Side-chain replacements in a minibinder against the exodeoxyribonuclease 7 small subunit

The target was the exodeoxyribonuclease 7 small subunit from a Marinimicrobia bacterium.

Target sequence: MTKEKSFKFESAMEELEKIVAQLEEENSSLEKSLELYEKGVKIAEKLRKHLDDAEQRIEVLKKSKNSSSDVEDPVD

Starting binder sequence: SEELEEIEEELRRLEIEIKRMAAEDFKAYIEWVKVVELLLENGEVDVDLIKEPKKKFEEISDKLEKLIEKYFKKKKLKEELKEKKKKKQ

Here is the predicted structure of the unmutated complex.
């Protein structure tokens, strides 16, 4: 399960944390802050597929725990 | 001109809000990702634990996007008013 957490995932998280630190620097102009924001959006897009897959997997696990009482849905 | 001064003041307020909210946006996203990863690693199925960080991120992102749009719309209006002033020469 953790093998989908590739080098790219950990690197992307680290990059995003660095962008937050840079955004919190008080001397940034708005132009620089928007450039950092755009860079961060691109990193977040790389993480988005991983997030979507992980959330879907959690939903499957939730349904599996409830399914013993829900096996009779086909009665409709 | 009073109109230009009002626009410049609004731009300064938006600038402050945008800078702050950009940092908060990614902090919320990072928190959401971390909660999802922790649940998955532990085999936890309580999906209610991810709803709050996800919703917080989505709300901040929506607000930030609207602020940025408002900023550039006002900035464009400022430039148009300056061009009208030059053409009256």
């Amino acid at each position: 399960m953790t093998k989908e957490k590739s080098f790219k995932f950990e690197s992307a998280m680290e990059e995003l944390e660095k962008i937050v630190a840079q955004l919190e620097e008080e001397n940034s102009s708005l132009e620089k802050s928007l450039e950092l924001y755009e860079k961060g959006v691109k990193i977040a897009e790389k993480l988005r597929k991983h997030l979507d897959d992980a959330e879907q997997r959690i939903e499957v696990l939730k349904k599996s725990k409830n399914s013993s009482s829900d096996v009779e849905d086909p009665v409709d | 001109s009073e109109e230009l001064e009002e626009i410049e003041e609004e731009l300064r307020r938006l600038e402050i809000e945008i800078k702050r909210m950009a940092a908060e946006d990614f902090k919320a996203y990072i928190e959401w990702v971390k909660v999802v990863e922790l649940l998955l690693e532990n085999g936890e199925v309580d999906v209610d634990l991810i709803k709050e960080p996800k919703k917080k991120f989505e709300e901040i992102s929506d607000k930030l996007e609207k602020l940025i749009e408002k900023y550039f719309k006002k900035k464009k209006l400022k430039e148009e008013l300056k061009e009208k002033k030059k053409k009256k020469q």

Every structure and binding outcome described here was computed rather than measured.

The first step was Y71L, and the predicted binding verdict was neutral. Y71, in the binder's second helix, lay against target L30, and leucine kept that contact, although binder I18 lost its own contact with the same residue. An aromatic ring seemed unnecessary here. The starting design remained the current lead.

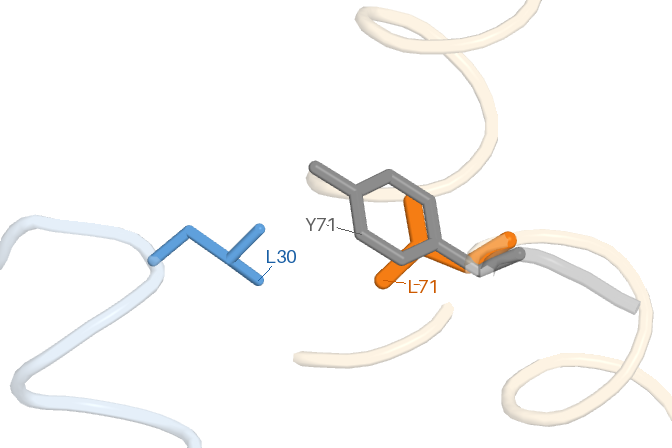
Y71L beside target L30, with the old side chain in gray, the new one in orange and target residues in blue. These views use one predicted model apiece and draw its polar contacts as dashes; the text goes by what most predictions agree on, which may be fewer bonds.

The Y71F variant was predicted to bind less strongly than the current lead and was dropped. Phenylalanine still touched target L30, while binder I18 lost L30 again and binder V36 lost target A54. The missing hydroxyl was an unlikely cause, since leucine lacked it too, and the contacts offered no clear explanation.

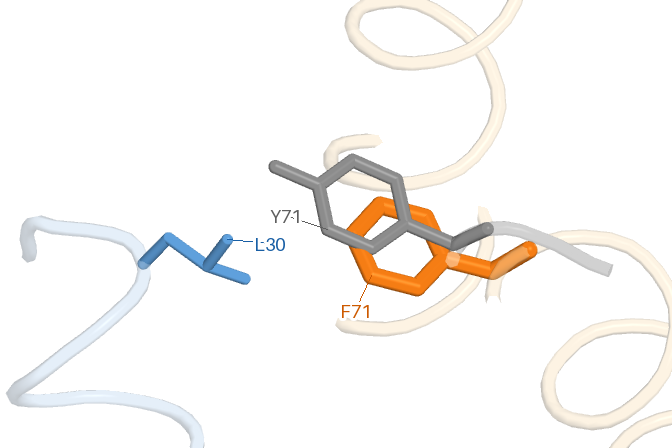
Y71F beside target L30.

Given I18W, the binder was expected to bind worse. In the first helix, isoleucine had touched only target L30, whereas tryptophan also reached S33, L34 and Y37. Nearby, binder F26 gained target V20, but binder A22 lost target L23. The bulky ring may have disturbed how the helix sat, and despite its wider reach it was not kept.

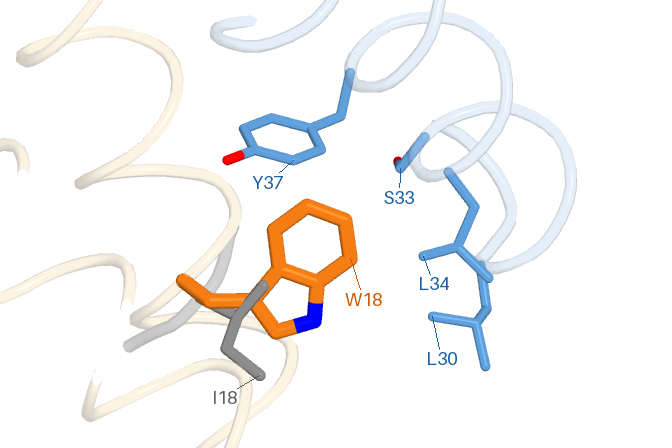
I18W with target L30, S33, L34 and Y37.

For L40E, the computed verdict was favorable. Near the end of the first helix, leucine had rested on target A54 and R57. Glutamate kept A54, reached I58 and formed a salt bridge with R57, while binder L39 lost its contact with I58. A negative charge probably suited the positive arginine better than a purely nonpolar neighbor did. This variant became the current lead.

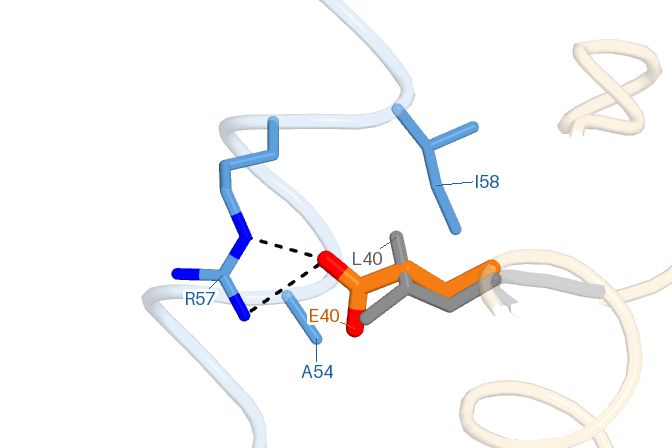
L40E with target A54, R57 and I58.

The A22I+Y29M variant, altered twice in the first helix, appeared in the predictions to bind more strongly than the current lead. Isoleucine kept alanine's contact with target L23 and extended to S33 and Y37. Methionine retained tyrosine's packing against target L16, A44, L47 and L51 but gave up a hydrogen bond to the A44 backbone. Binder W32 also lost its hydrogen bond to target E55, and binder K34 its salt bridge to target E17. Better nonpolar fit may have outweighed these losses, though neither replacement could be credited alone. Both were carried forward.

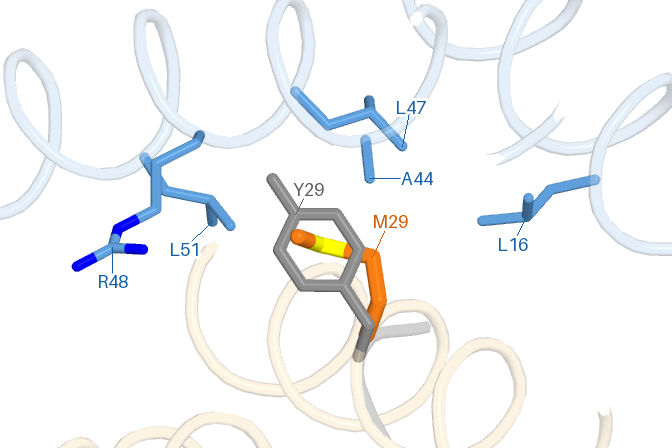
Y29M with target L16, A44, L47, R48 and L51.

With E37K, the binder was expected to bind no differently. The first-helix glutamate had leaned on target F9, and lysine instead formed a salt bridge with target E10. Binder K54 also paired with target D52. Exposed charge pairs compete with water, which may explain why these brought no advantage. The current lead was unchanged.

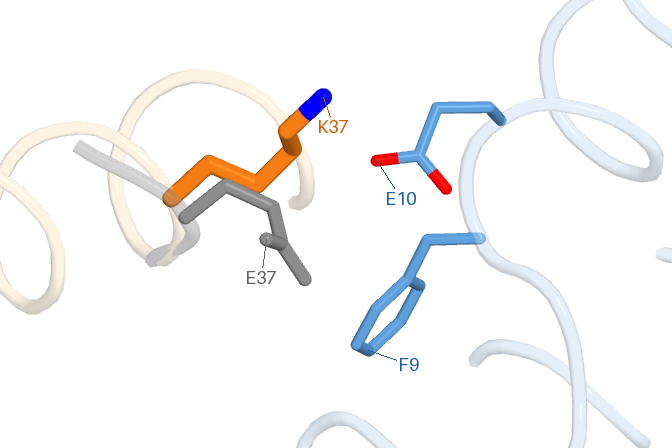
E37K with target F9 and E10.

The modelled verdict on F26L was unfavorable. From the middle of the first helix, phenylalanine had spanned target L16, I19, L23, Y37, G40 and V41. Leucine held only L16, Y37 and G40, and binder A23 and I68 lost their contacts with target L23 and Y37, respectively. The smaller side chain probably underfilled a broad hydrophobic pocket, and F26 stayed.

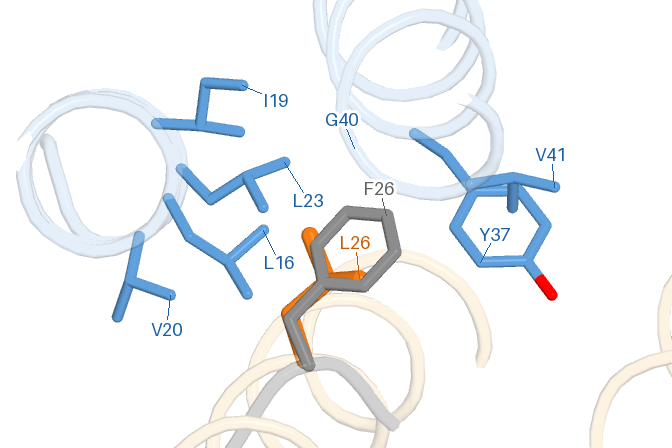
F26L with target L16, I19, V20, L23, Y37, G40 and V41.

The E37K+F57Y variant was predicted to bind about as strongly as the current lead. This time lysine rested on target F9, as glutamate had, so its earlier bridge to E10 did not recur. In the second helix, F57 had only grazed target R48, and tyrosine merely brushed R48 and A44. Neither replacement added a substantial contact, and neither was kept.

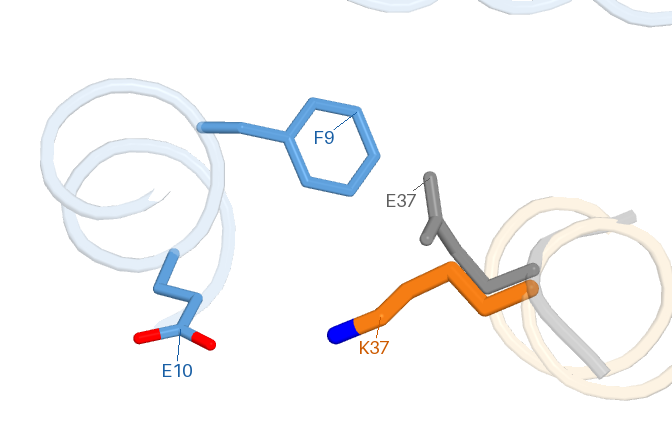
E37K with target F9 and E10.

Giving the binder I30L was expected to leave binding as it was. Isoleucine in the first helix had touched target M13, L16 and E17, and leucine retained L16 and E17. The site seemed to accept either shape of this nonpolar side chain, even without the M13 contact. The current lead kept I30.

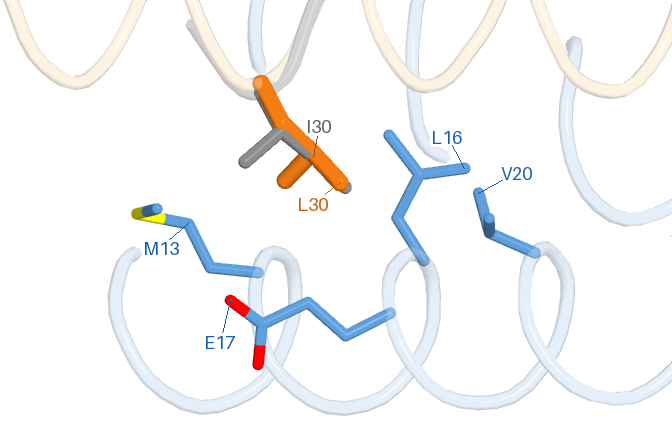
I30L with target M13, L16, E17 and V20.

For F26I+L39M, the predicted verdict was strongly unfavorable. Isoleucine at binder position 26 touched only target L16 and V20, abandoning most of the pocket that phenylalanine had occupied. Near the end of the same helix, methionine skimmed target I58 just as leucine had. A new hydrogen bond from binder D25 to target Y37 did not rescue the pair. F26I was the likelier cause, given the F26L result, but it was not tested alone. Both were discarded.

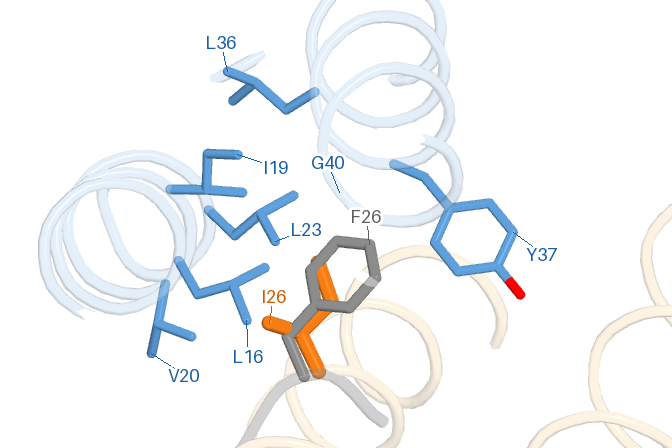
F26I with target L16, I19, V20, L23, L36, Y37 and G40.

The E37Y variant seemed, by computation, to bind about as strongly as the current lead and was not adopted. Tyrosine lay against target F9 as glutamate had, and pairing the aromatic rings brought no evident benefit. Acidic, basic and aromatic side chains had now all fared alike at this binder position.

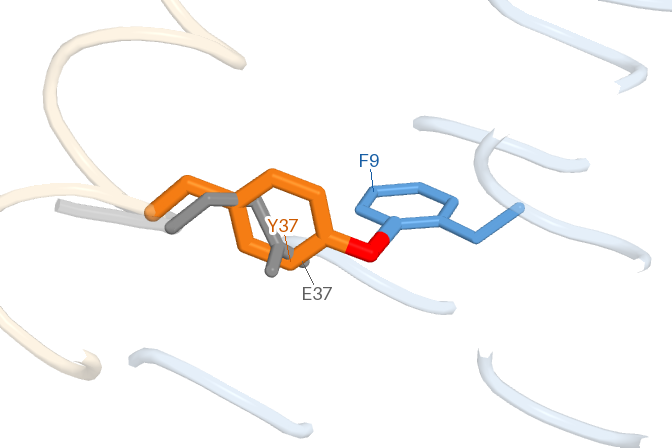
E37Y beside target F9.

With I50L, the binder was expected to bind much as before. Isoleucine in the second helix had made only glancing contact with target E55 and I58, while leucine settled against E55. A nonpolar side chain probably had little to gain from a closer approach to glutamate. The current lead stood.

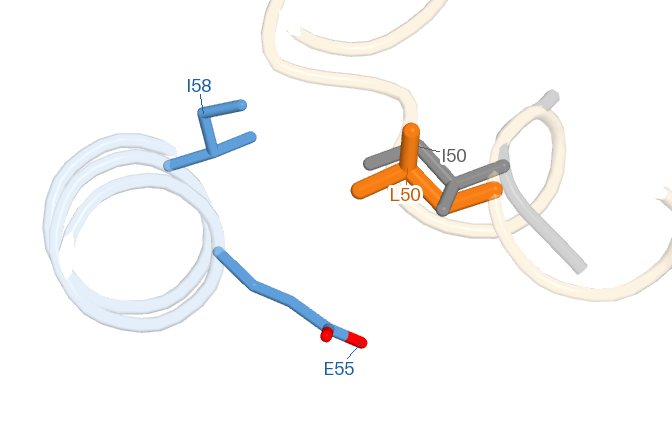
I50L with target E55 and I58.

The computed verdict on E58F was neutral. The second-helix glutamate had formed a salt bridge with target R48, and phenylalanine packed against that arginine instead. Binder M29 also gained R48, and binder L39 regained target I58. Aromatic rings can associate favorably with arginine, so one interaction may have stood in for another. E58 was retained.

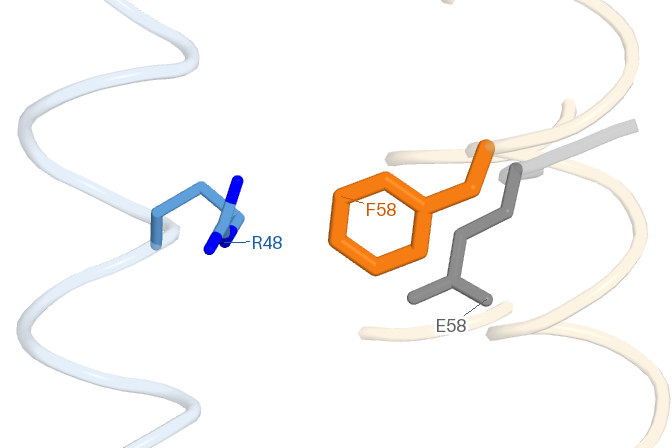
E58F beside target R48.

The V45A variant was predicted to bind about as strongly as the current lead and was set aside. In the loop between the binder's helices, valine had touched target L61 and K62, and alanine still reached both. The extra bulk of valine apparently contributed little at this end of the interface.

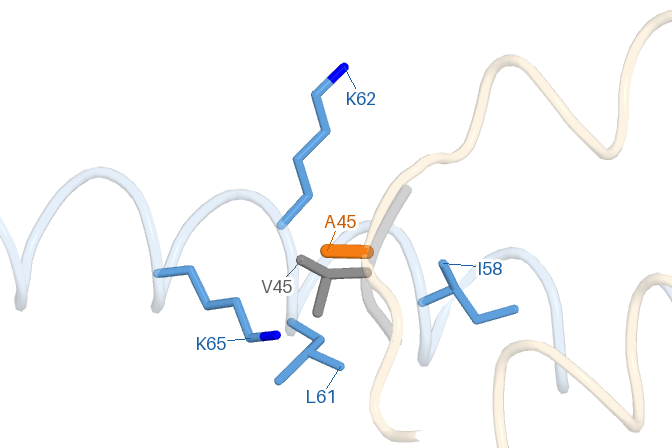
V45A with target I58, L61, K62 and K65.

Given W32A, the binder was again expected to bind no differently. Tryptophan in the first helix had packed against target L51, a contact that alanine preserved. Meanwhile, binder M29, K34 and V36 picked up target R48, E17 and A54, respectively. The large ring seemed dispensable, perhaps because its neighbors compensated, but with no gain the current lead kept it.

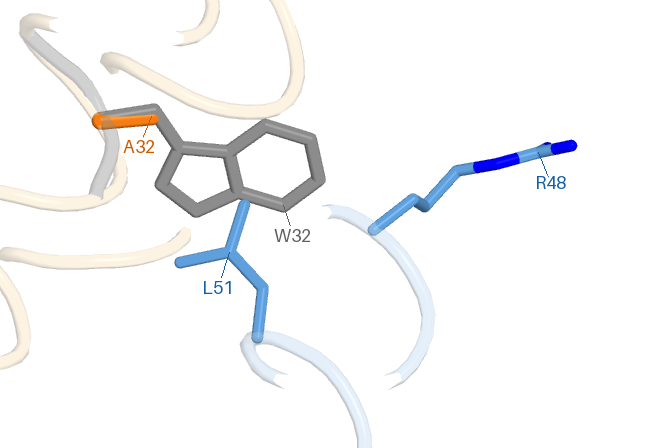
W32A with target R48 and L51.

For M29I, the modelled verdict was neutral. Methionine had reached target L16, A44, L47 and L51. The shorter, branched isoleucine kept A44 and L51 and exchanged the others for R48, while binder I68 lost target L34. This patch appeared to accept more than one medium-sized nonpolar shape. M29 stayed.

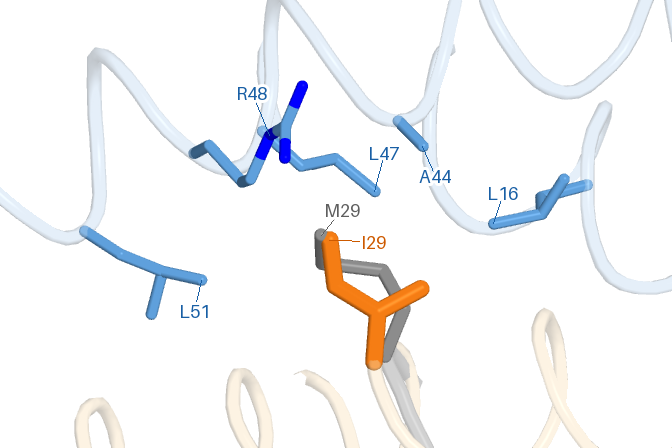
M29I with target L16, A44, L47, R48 and L51.

The V33G variant was predicted to bind more strongly than the current lead. Valine in the first helix had packed against target F9, M13, L47 and L51, whereas glycine only brushed F9, M13 and L51, and binder I30 lost M13. Salt bridges appeared from binder K34 to target E17 and from binder K54 to target D52, but each had also appeared in variants that did not improve. Glycine usually destabilizes helices, and the contacts did not explain the gain, although removing the side chain may have relieved crowding. This variant became the current lead.

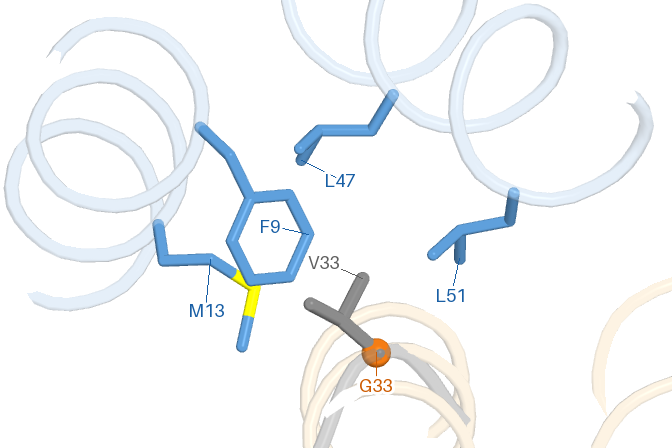
V33G with target F9, M13, L47 and L51.

When I30L was tried again, now alongside G33, binding was expected to stay about the same. Isoleucine touched target L16 and E17, and leucine added M13, the very contact it had lost earlier. Neither losing nor gaining it shifted the prediction, suggesting that it mattered little. I30 remained.

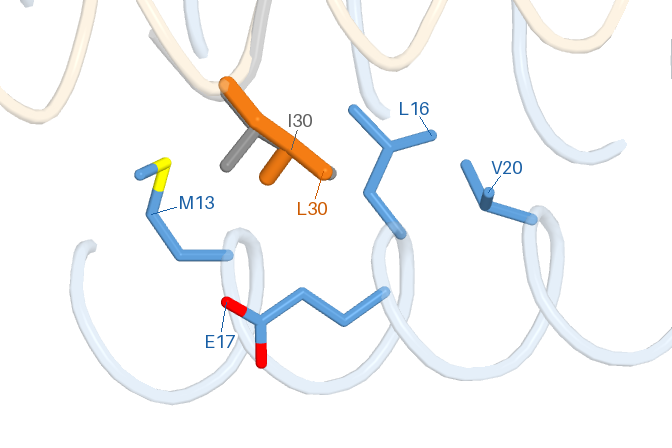
I30L with target M13, L16, E17 and V20.

The predicted verdict on E15K+M29S was unfavorable. In the first helix, lysine lay against target L30 as glutamate had, despite the reversed charge. Methionine had covered target L16, A44, L47, R48 and L51, but the small, polar serine made only faint contact with that patch. Binder K19 also lost target S33. Lost hydrophobic packing was a plausible cause, consistent with the tolerance for isoleucine at position 29, though an effect of E15K could not be excluded. Neither replacement was kept.

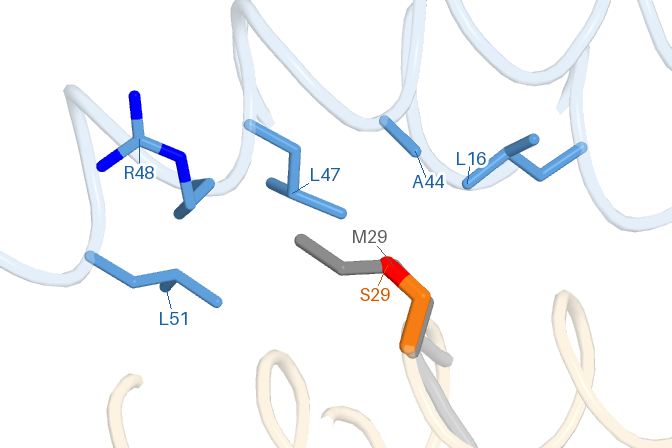
M29S with target L16, A44, L47, R48 and L51.

The best design overall carried A22I+Y29M+V33G+L40E. It was predicted to bind far better than the starting design, and its interface was modelled with confidence.

Final binder sequence: SEELEEIEEELRRLEIEIKRMIAEDFKAMIEWGKVVELLEENGEVDVDLIKEPKKKFEEISDKLEKLIEKYFKKKKLKEELKEKKKKKQ

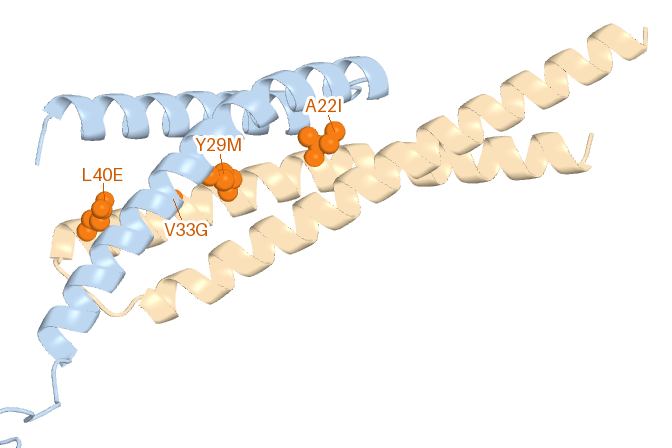
The whole final complex, with the target in pale blue, the binder in pale orange and side chains that differ from the start as orange spheres.

Against this target, the predictions favored a hydrophobic center supplied by the binder's first helix. Position 26 did best with phenylalanine, whose ring spanned target L16, I19, L23, Y37, G40 and V41. Position 29 suited methionine or isoleucine against the patch around target A44 and L51. Isoleucine at position 22, beside target L23, S33 and Y37, was favored in combination with M29. Farther along the helix, the predictions preferred glycine to valine at position 33, facing target F9 and M13, and glutamate to leucine at position 40, where it paired with target R57.

Binder positions 30, 32, 37, 45, 50, 57 and 58 tolerated the replacements tried without a predicted gain. The changes to avoid were a smaller aliphatic side chain at 26, tryptophan at 18, phenylalanine at 71 and probably serine at 29. Added contacts alone were a poor guide, and the predictions appeared to reward side chains whose size and charge matched the target surface facing them.